Researcher: How does a small helical binder cover an oily patch of methionines and leucines while also accommodating the charged side chains beside it? That is the problem posed by this site on phosphoenolpyruvate--glycerone phosphotransferase, from the Terrabacteria group.

The target sequence is: MVGIVIVSHSQKLAEGVKELAEMMANNVHIEAAGGLDEGLLGTSYERVKVAIEDVCGTDGAVVLMDMGSAVMTAELAVEECRDEAVRLVDCPIAEGAVLAALAAASGAGLDEVVRRAESSRHMEKIVRP

The starting minibinder, 79 residues long, is: GRNFVDVFREFLESIRGTDDPEERRIYEEAEAVFNANADPFLRAKADGDDEAFDRLEWKLANGMLSYALRLQALRAAQQ

Folding the sequences together gives this model.
Amino acid sequence: MVGIVIVSHSQKLAEGVKELAEMMANNVHIEAAGGLDEGLLGTSYERVKVAIEDVCGTDGAVVLMDMGSAVMTAELAVEECRDEAVRLVDCPIAEGAVLAALAAASGAGLDEVVRRAESSRHMEKIVRP
Amino acid sequence: GRNFVDVFREFLESIRGTDDPEERRIYEEAEAVFNANADPFLRAKADGDDEAFDRLEWKLANGMLSYALRLQALRAAQQ
Repeated sequence: MVGIVIVSHSQKLAEGVKELAEMMANNVHIEAAGGLDEGLLGTSYERVKVAIEDVCGTDGAVVLMDMGSAVMTAELAVEECRDEAVRLVDCPIAEGAVLAALAAASGAGLDEVVRRAESSRHMEKIVRP
Repeated sequence: GRNFVDVFREFLESIRGTDDPEERRIYEEAEAVFNANADPFLRAKADGDDEAFDRLEWKLANGMLSYALRLQALRAAQQ
């Protein structure tokens, strides 16, 4: 099963996104890598790296990010893993995590999980006739 | 593999037998969304129509999340 890492400056945001995705999909491998120690805002390279290692199996992993330096931190962590089966996904973090989790739970491969998570970039939340 | 129509159907089954009128209302709304979108979703998957598949998956997922959270909120309340 493809693993999922949620990177954010906020531990609460990353954990909330994880909670939401887990509500939608059973038995998915999701790790929240948000914030610093003691609830401080920021992005920890070590937390991101550990989270990737924890979820990445033979099927690979996707990494979702909120904004700013969290993106750069995630890029560095992915590059250091030297594992071509770890993919950054540029998408809205909450919506993308839900779609990634649904895809992973359905047994989708890495490319398909990435594609379905990325589709959230174009999904409208306000329905218009 | 197990697709999102299967996941949505399992959610419906988890509340089908409820005696709570408010839970029953949530069920009926969710069932209406499922009945309208499940076959189009499965056809989009079979046809390899990624655009339709993604749009219908989003619609089903967005709906199920809303109904699941309403159910949770209802059950957390004391009445």

Modeller: All the structures and binding outcomes here are computed predictions, and none comes from an assay. The binder meets the site mainly through its third helix, with help from its first. Each variant carries substitutions in the parent, meaning the best binder so far.

Researcher: What do D50A and R55F do?

Modeller: Predicted binding is reduced. In the parent's third helix, Asp50 forms a salt bridge with target Arg115, while Arg55 grazes target Met123. Both charges disappear, but the variant cannot be placed reliably on the target, so the cause is uncertain.

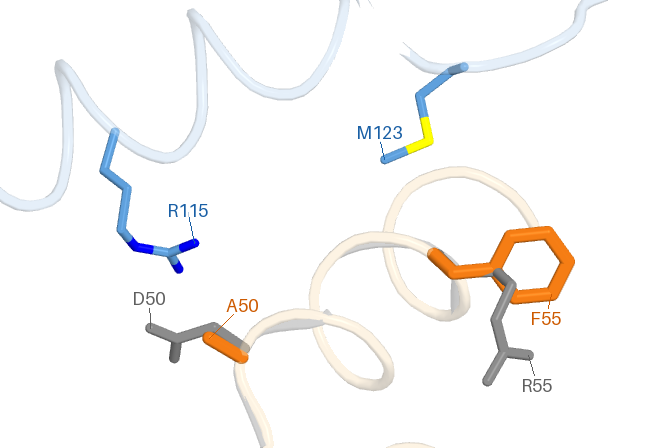
D50A and R55F near target Arg115 and Met123, with old side chains in gray, new ones in orange and target residues in blue. Throughout, dashed lines are the polar contacts of just the one model drawn; only those that persist from model to model count as bonds in the text.

Researcher: What about V7M with W58K?

Modeller: They are predicted to destabilize the complex greatly. Binder Val7, in the first helix, only brushes target Met24, but binder Trp58 rests against target Glu95, Leu99 and Met123. The new contacts are uncertain, though a thin, charged lysine is probably a poor replacement for that broad ring.

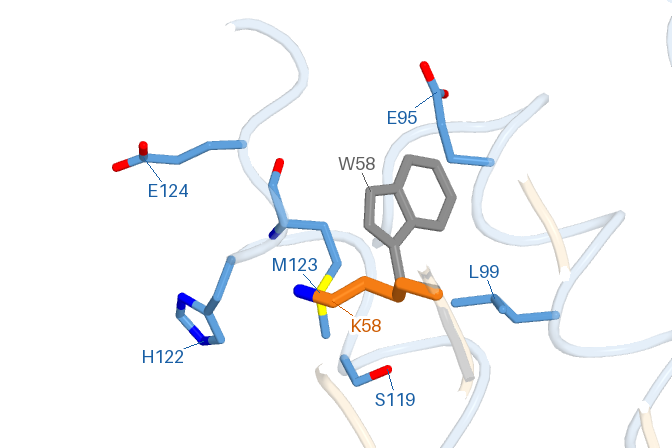
W58K laid onto the parent's pose, with target residues including Glu95, Leu99 and Met123.

Researcher: And E57Q with L65F?

Modeller: This pair is predicted to diminish binding. Binder Glu57 touches target Leu99 and pairs with target Arg116, while binder Leu65 nestles among target Leu20, Met23 and Met24. Glutamine gives up the charge, and phenylalanine may crowd the leucine's space. Without a dependable bound structure, either explanation remains possible.

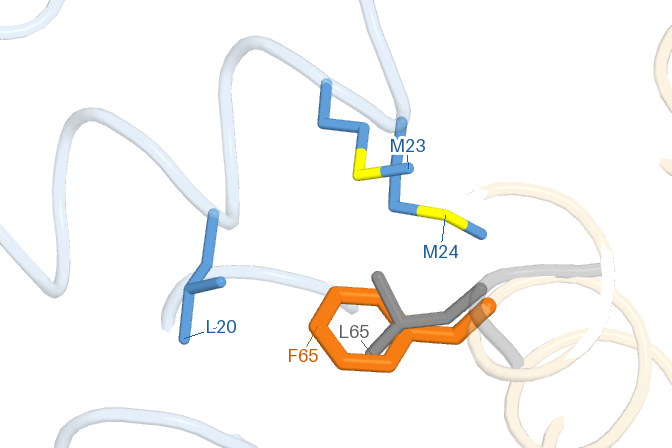
L65F beside target Leu20, Met23 and Met24.

Researcher: Suppose L65F comes with F53R instead?

Modeller: Predicted binding is sharply reduced. The parent's Phe53 lies against target Arg116, and an aromatic ring generally suits arginine better than another positive charge does. Repulsion may compound any crowding at binder position 65, although the variant's placement is unresolved.

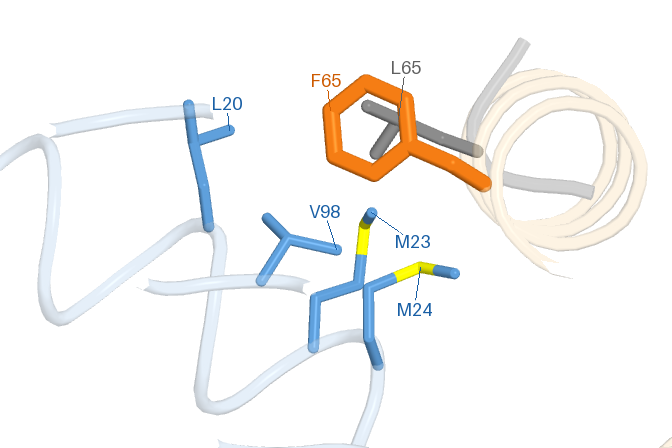
L65F with target Leu20, Met23, Met24 and Val98.

Researcher: How do D54W and E57D fare?

Modeller: They are predicted to destabilize the complex severely. Binder Asp54 and Glu57 form salt bridges with target Arg115 and Arg116, respectively. Tryptophan replaces one acid with bulk, and aspartate shortens the other by a carbon. No trustworthy arrangement emerges, but both bridges plausibly suffer.

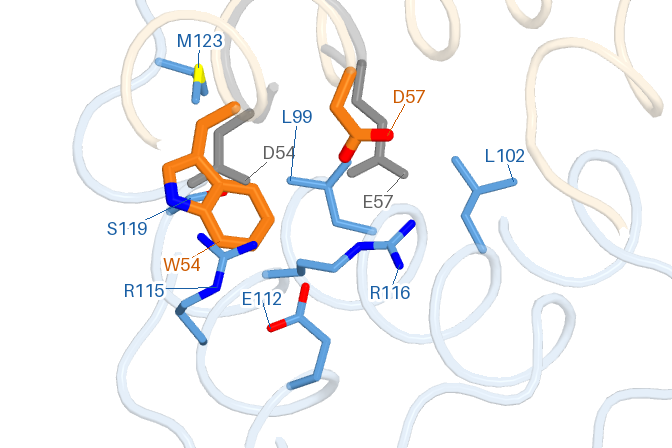
D54W and E57D laid onto the parent's pose, with target residues including Leu99, Arg115, Arg116 and Ser119.

Researcher: What if E57D accompanies F53L?

Modeller: Predicted binding is reduced. Both original side chains meet target Arg116, so losing the ring and shortening the acid could loosen the hold on it. That is an inference from the parent, since the variant's contacts are unclear.

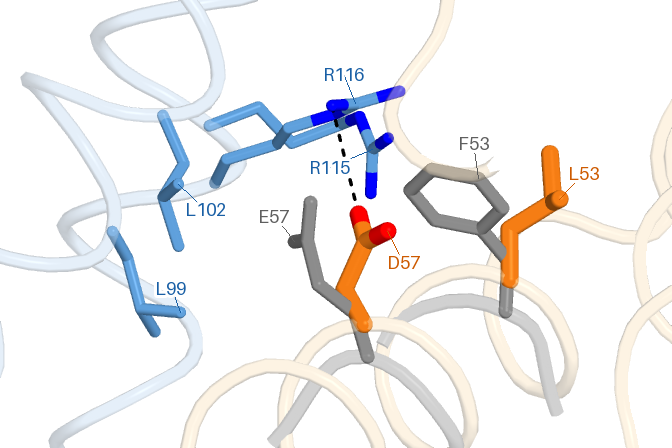
E57D and F53L near target Leu99, Leu102, Arg115 and Arg116.

Researcher: What happens with F4L and M64F?

Modeller: They are predicted to stabilize the complex, and this variant becomes the parent. In the binder's first helix, Phe4 touches target Met24 and Leu102, whereas leucine keeps only Leu102. Binder Phe64 meets target Met24, as the methionine it replaces does. The stiffer ring may cover Met24 better, but neither substitution can take the credit alone.

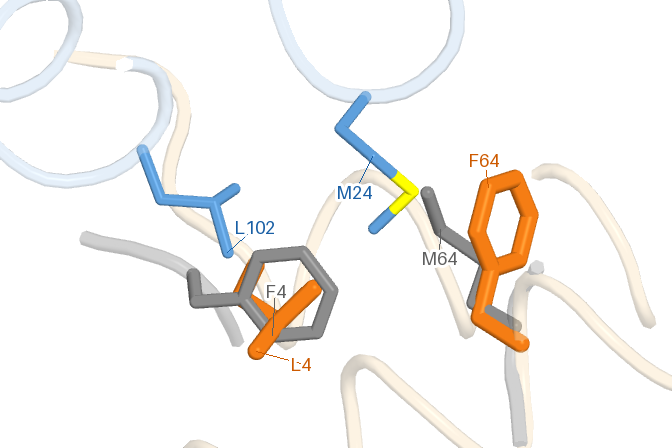
F4L and M64F with target Met24 and Leu102.

Researcher: And F53D with W58V?

Modeller: These are predicted to diminish binding greatly. They remove the binder's rings from target Arg116 and from the target surface around Leu99 and Met123. Aspartate could in principle attract arginine, but no reliable bound structure supports that here. The lost packing probably outweighs any such attraction.

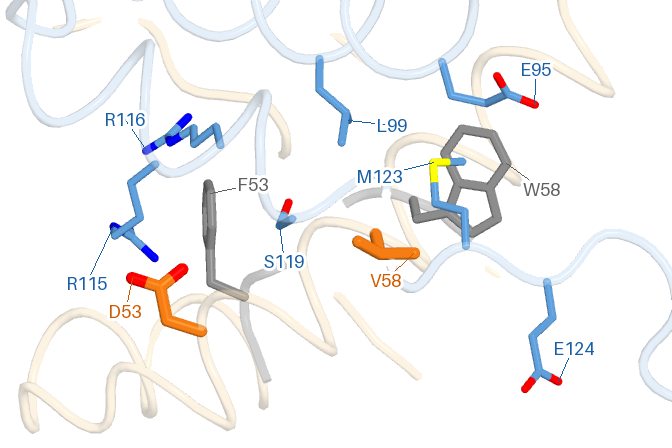
W58V and F53D with target residues including Glu95, Leu99, Arg116 and Met123.

Researcher: How about F53E and F64W?

Modeller: Predicted binding is much reduced. A longer acid now replaces the ring against target Arg116, while tryptophan may be too large for binder Phe64's place against target Met24. The variant's geometry is too uncertain to separate these effects.

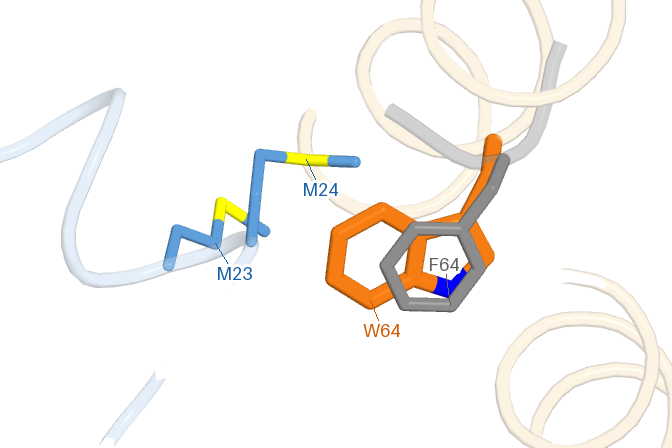
F64W beside target Met23 and Met24.

Researcher: What do D50R and D54L do together?

Modeller: They are predicted to destabilize the complex. Both salt bridges to target Arg115 vanish. Binder Arg50 pairs with target Glu112 but sits near the like charge of Arg115, and binder Leu54 retains only the contact with target Ser119. Binder Leu65 also picks up target Val98, which apparently fails to make up for leaving Arg115 without a binder acid.

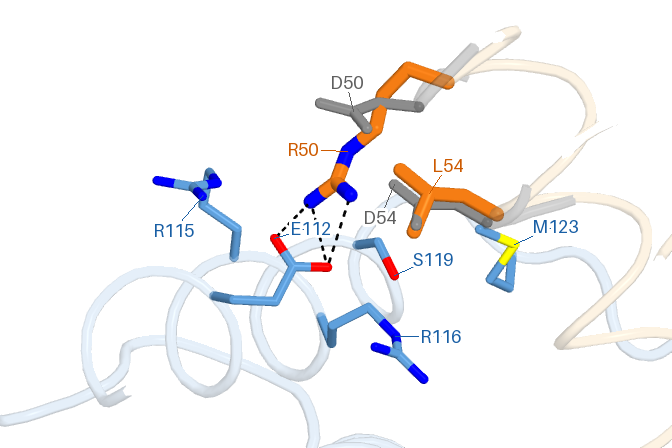
D54L and D50R with target residues including Glu112, Arg115 and Ser119.

Researcher: What about R55E and Q72R?

Modeller: Predicted binding is improved, and both are carried forward. Binder position 55 still only skims target Met123. Further along the third helix, Arg72 lies against target Met23, whereas Gln72 has no consistent partner. That added packing could help, as could less positive charge near the target's arginines.

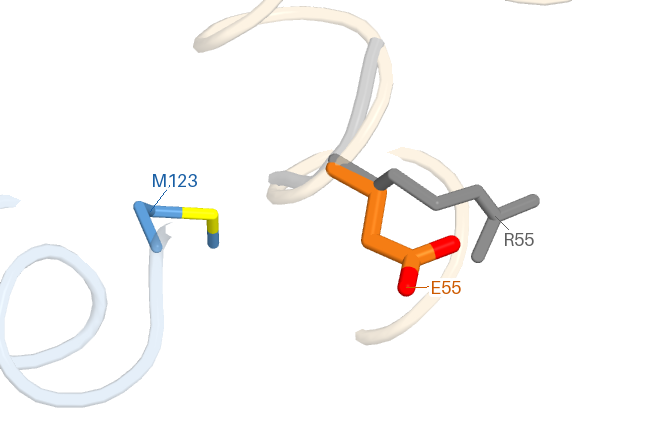
R55E beside target Met123.

Researcher: And L4I with D50R?

Modeller: This pair is predicted to boost binding greatly, giving a new parent. Binder Ile4 keeps leucine's contact with target Leu102, and binder Leu65 gains target Val98. Binder Arg50 lies against target Arg115, trading a salt bridge for a nearby like charge, so the contacts do not readily explain so large a gain. Unlike the earlier D50R variant, this one retains binder Asp54, which may make the arginine tolerable.

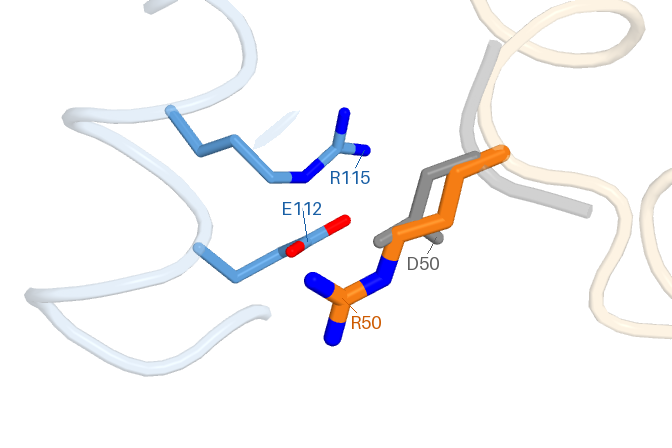
D50R near target Glu112 and Arg115.

Researcher: How do D19G and F64Y fare?

Modeller: Predicted binding is essentially unchanged, so the parent stays. Binder position 19 is in a loop and makes no lasting target contact in either form. Binder Tyr64 keeps the packing against target Met24 and adds target Met23, including a hydrogen bond to its backbone. The cost of taking the hydroxyl out of water may cancel that benefit.

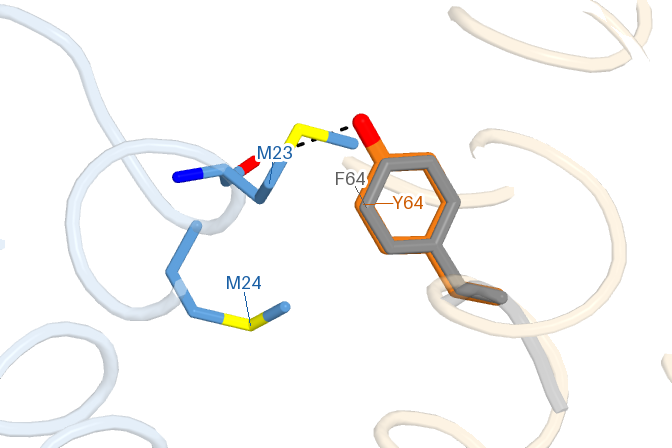
F64Y with target Met23 and Met24.

Researcher: What happens with A61I and A68I?

Modeller: They are predicted to destabilize the complex strongly. Light alanine contacts become fuller ones: binder Ile61 meets target Met24, Val98 and Leu102, and binder Ile68 meets target Met23. However, binder Asp54, Glu57 and Leu65 lose their packing against target Ser119, Leu99 and Val98, respectively. The added bulk seems to wedge the third helix out of its seat.

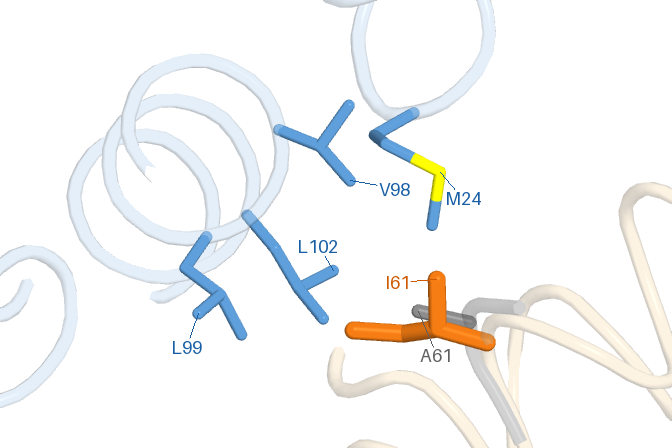
A61I among target Met24, Val98, Leu99 and Leu102.

Researcher: And E57L with L69Y?

Modeller: Predicted binding is greatly reduced. In this parent, Glu57 touches target Leu99 and Leu102 and forms a salt bridge with target Arg116. Leucine touches Leu99 and Arg116 but cannot pair with the charge. Binder Tyr69 keeps Leu69's contact with target Met23, while binder Leu65 exchanges target Val98 for Leu20. The lost bridge is a plausible cause, though the larger tyrosine may contribute.

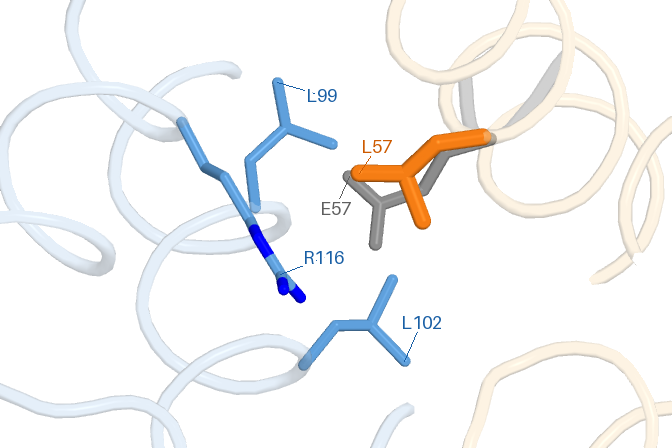
E57L near target Leu99, Leu102 and Arg116.

Researcher: What do R50E and D54S do?

Modeller: They are predicted to diminish binding. Binder Glu50 loses arginine's contact with target Arg115 and finds no steady replacement. Binder Ser54 gives up the salt bridge to that same residue and merely brushes target Ser119 and Met123. An acid at position 50 apparently cannot stand in for one at 54.

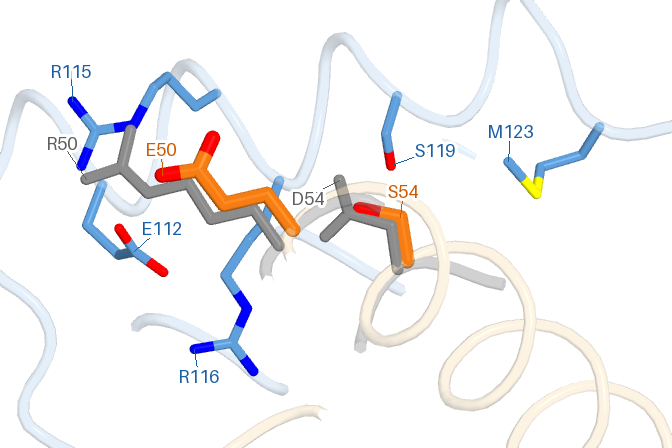
D54S and R50E with target residues including Arg115, Ser119 and Met123.

Researcher: Which design ranks best overall?

Modeller: The one carrying F4I, D50R, R55E, M64F and Q72R relative to the start. Its predicted binding is greatly improved, and its interface is modelled with confidence. In that model, binder Arg2 forms a hydrogen bond to the backbone of target Met24, while binder Arg72 is no longer among the main contacts.

Its sequence is: GRNIVDVFREFLESIRGTDDPEERRIYEEAEAVFNANADPFLRAKADGDREAFDELEWKLANGFLSYALRLRALRAAQQ

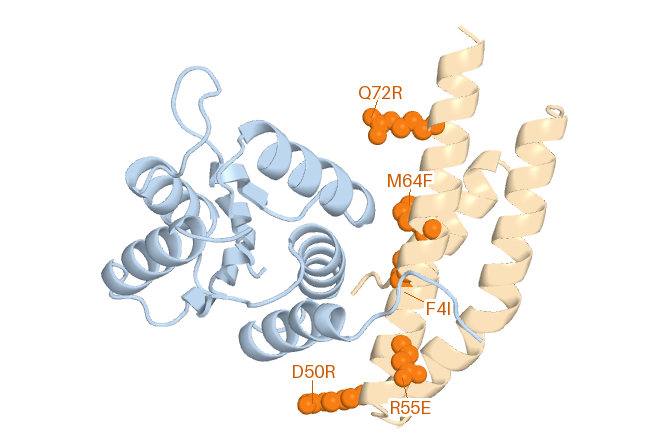
The whole final complex, with the target in pale blue, the binder in pale orange and side chains that differ from the start as orange spheres.

Researcher: So what does this target want from a binder?

Modeller: At the charged edge, the predictions favor binder Asp54 facing target Arg115, with a full-length acid, Glu57, and an aromatic ring, Phe53, facing target Arg116. Across the oily patch, they favor the binder's broad Trp58 against target Leu99 and Met123, its Ile4 against target Leu102, and its Phe64 or Tyr64, Leu65 and Leu69 over target Met23 and Met24. Binder position 50 need not be acidic.

Because the substitutions come in pairs, individual preferences remain inferences. Still, the predictions disfavor removing the binder's rings at 53 and 58, neutralizing the acids at 54 and 57, shortening Glu57, or enlarging Ala61 and Ala68 together. Variants with tryptophan at 64 or aromatic rings at 65 or 69 also rank lower. The favored binder covers the hydrophobic surface without so much bulk that neighboring contacts are lost, and supplies an acid for each of the target's two arginines.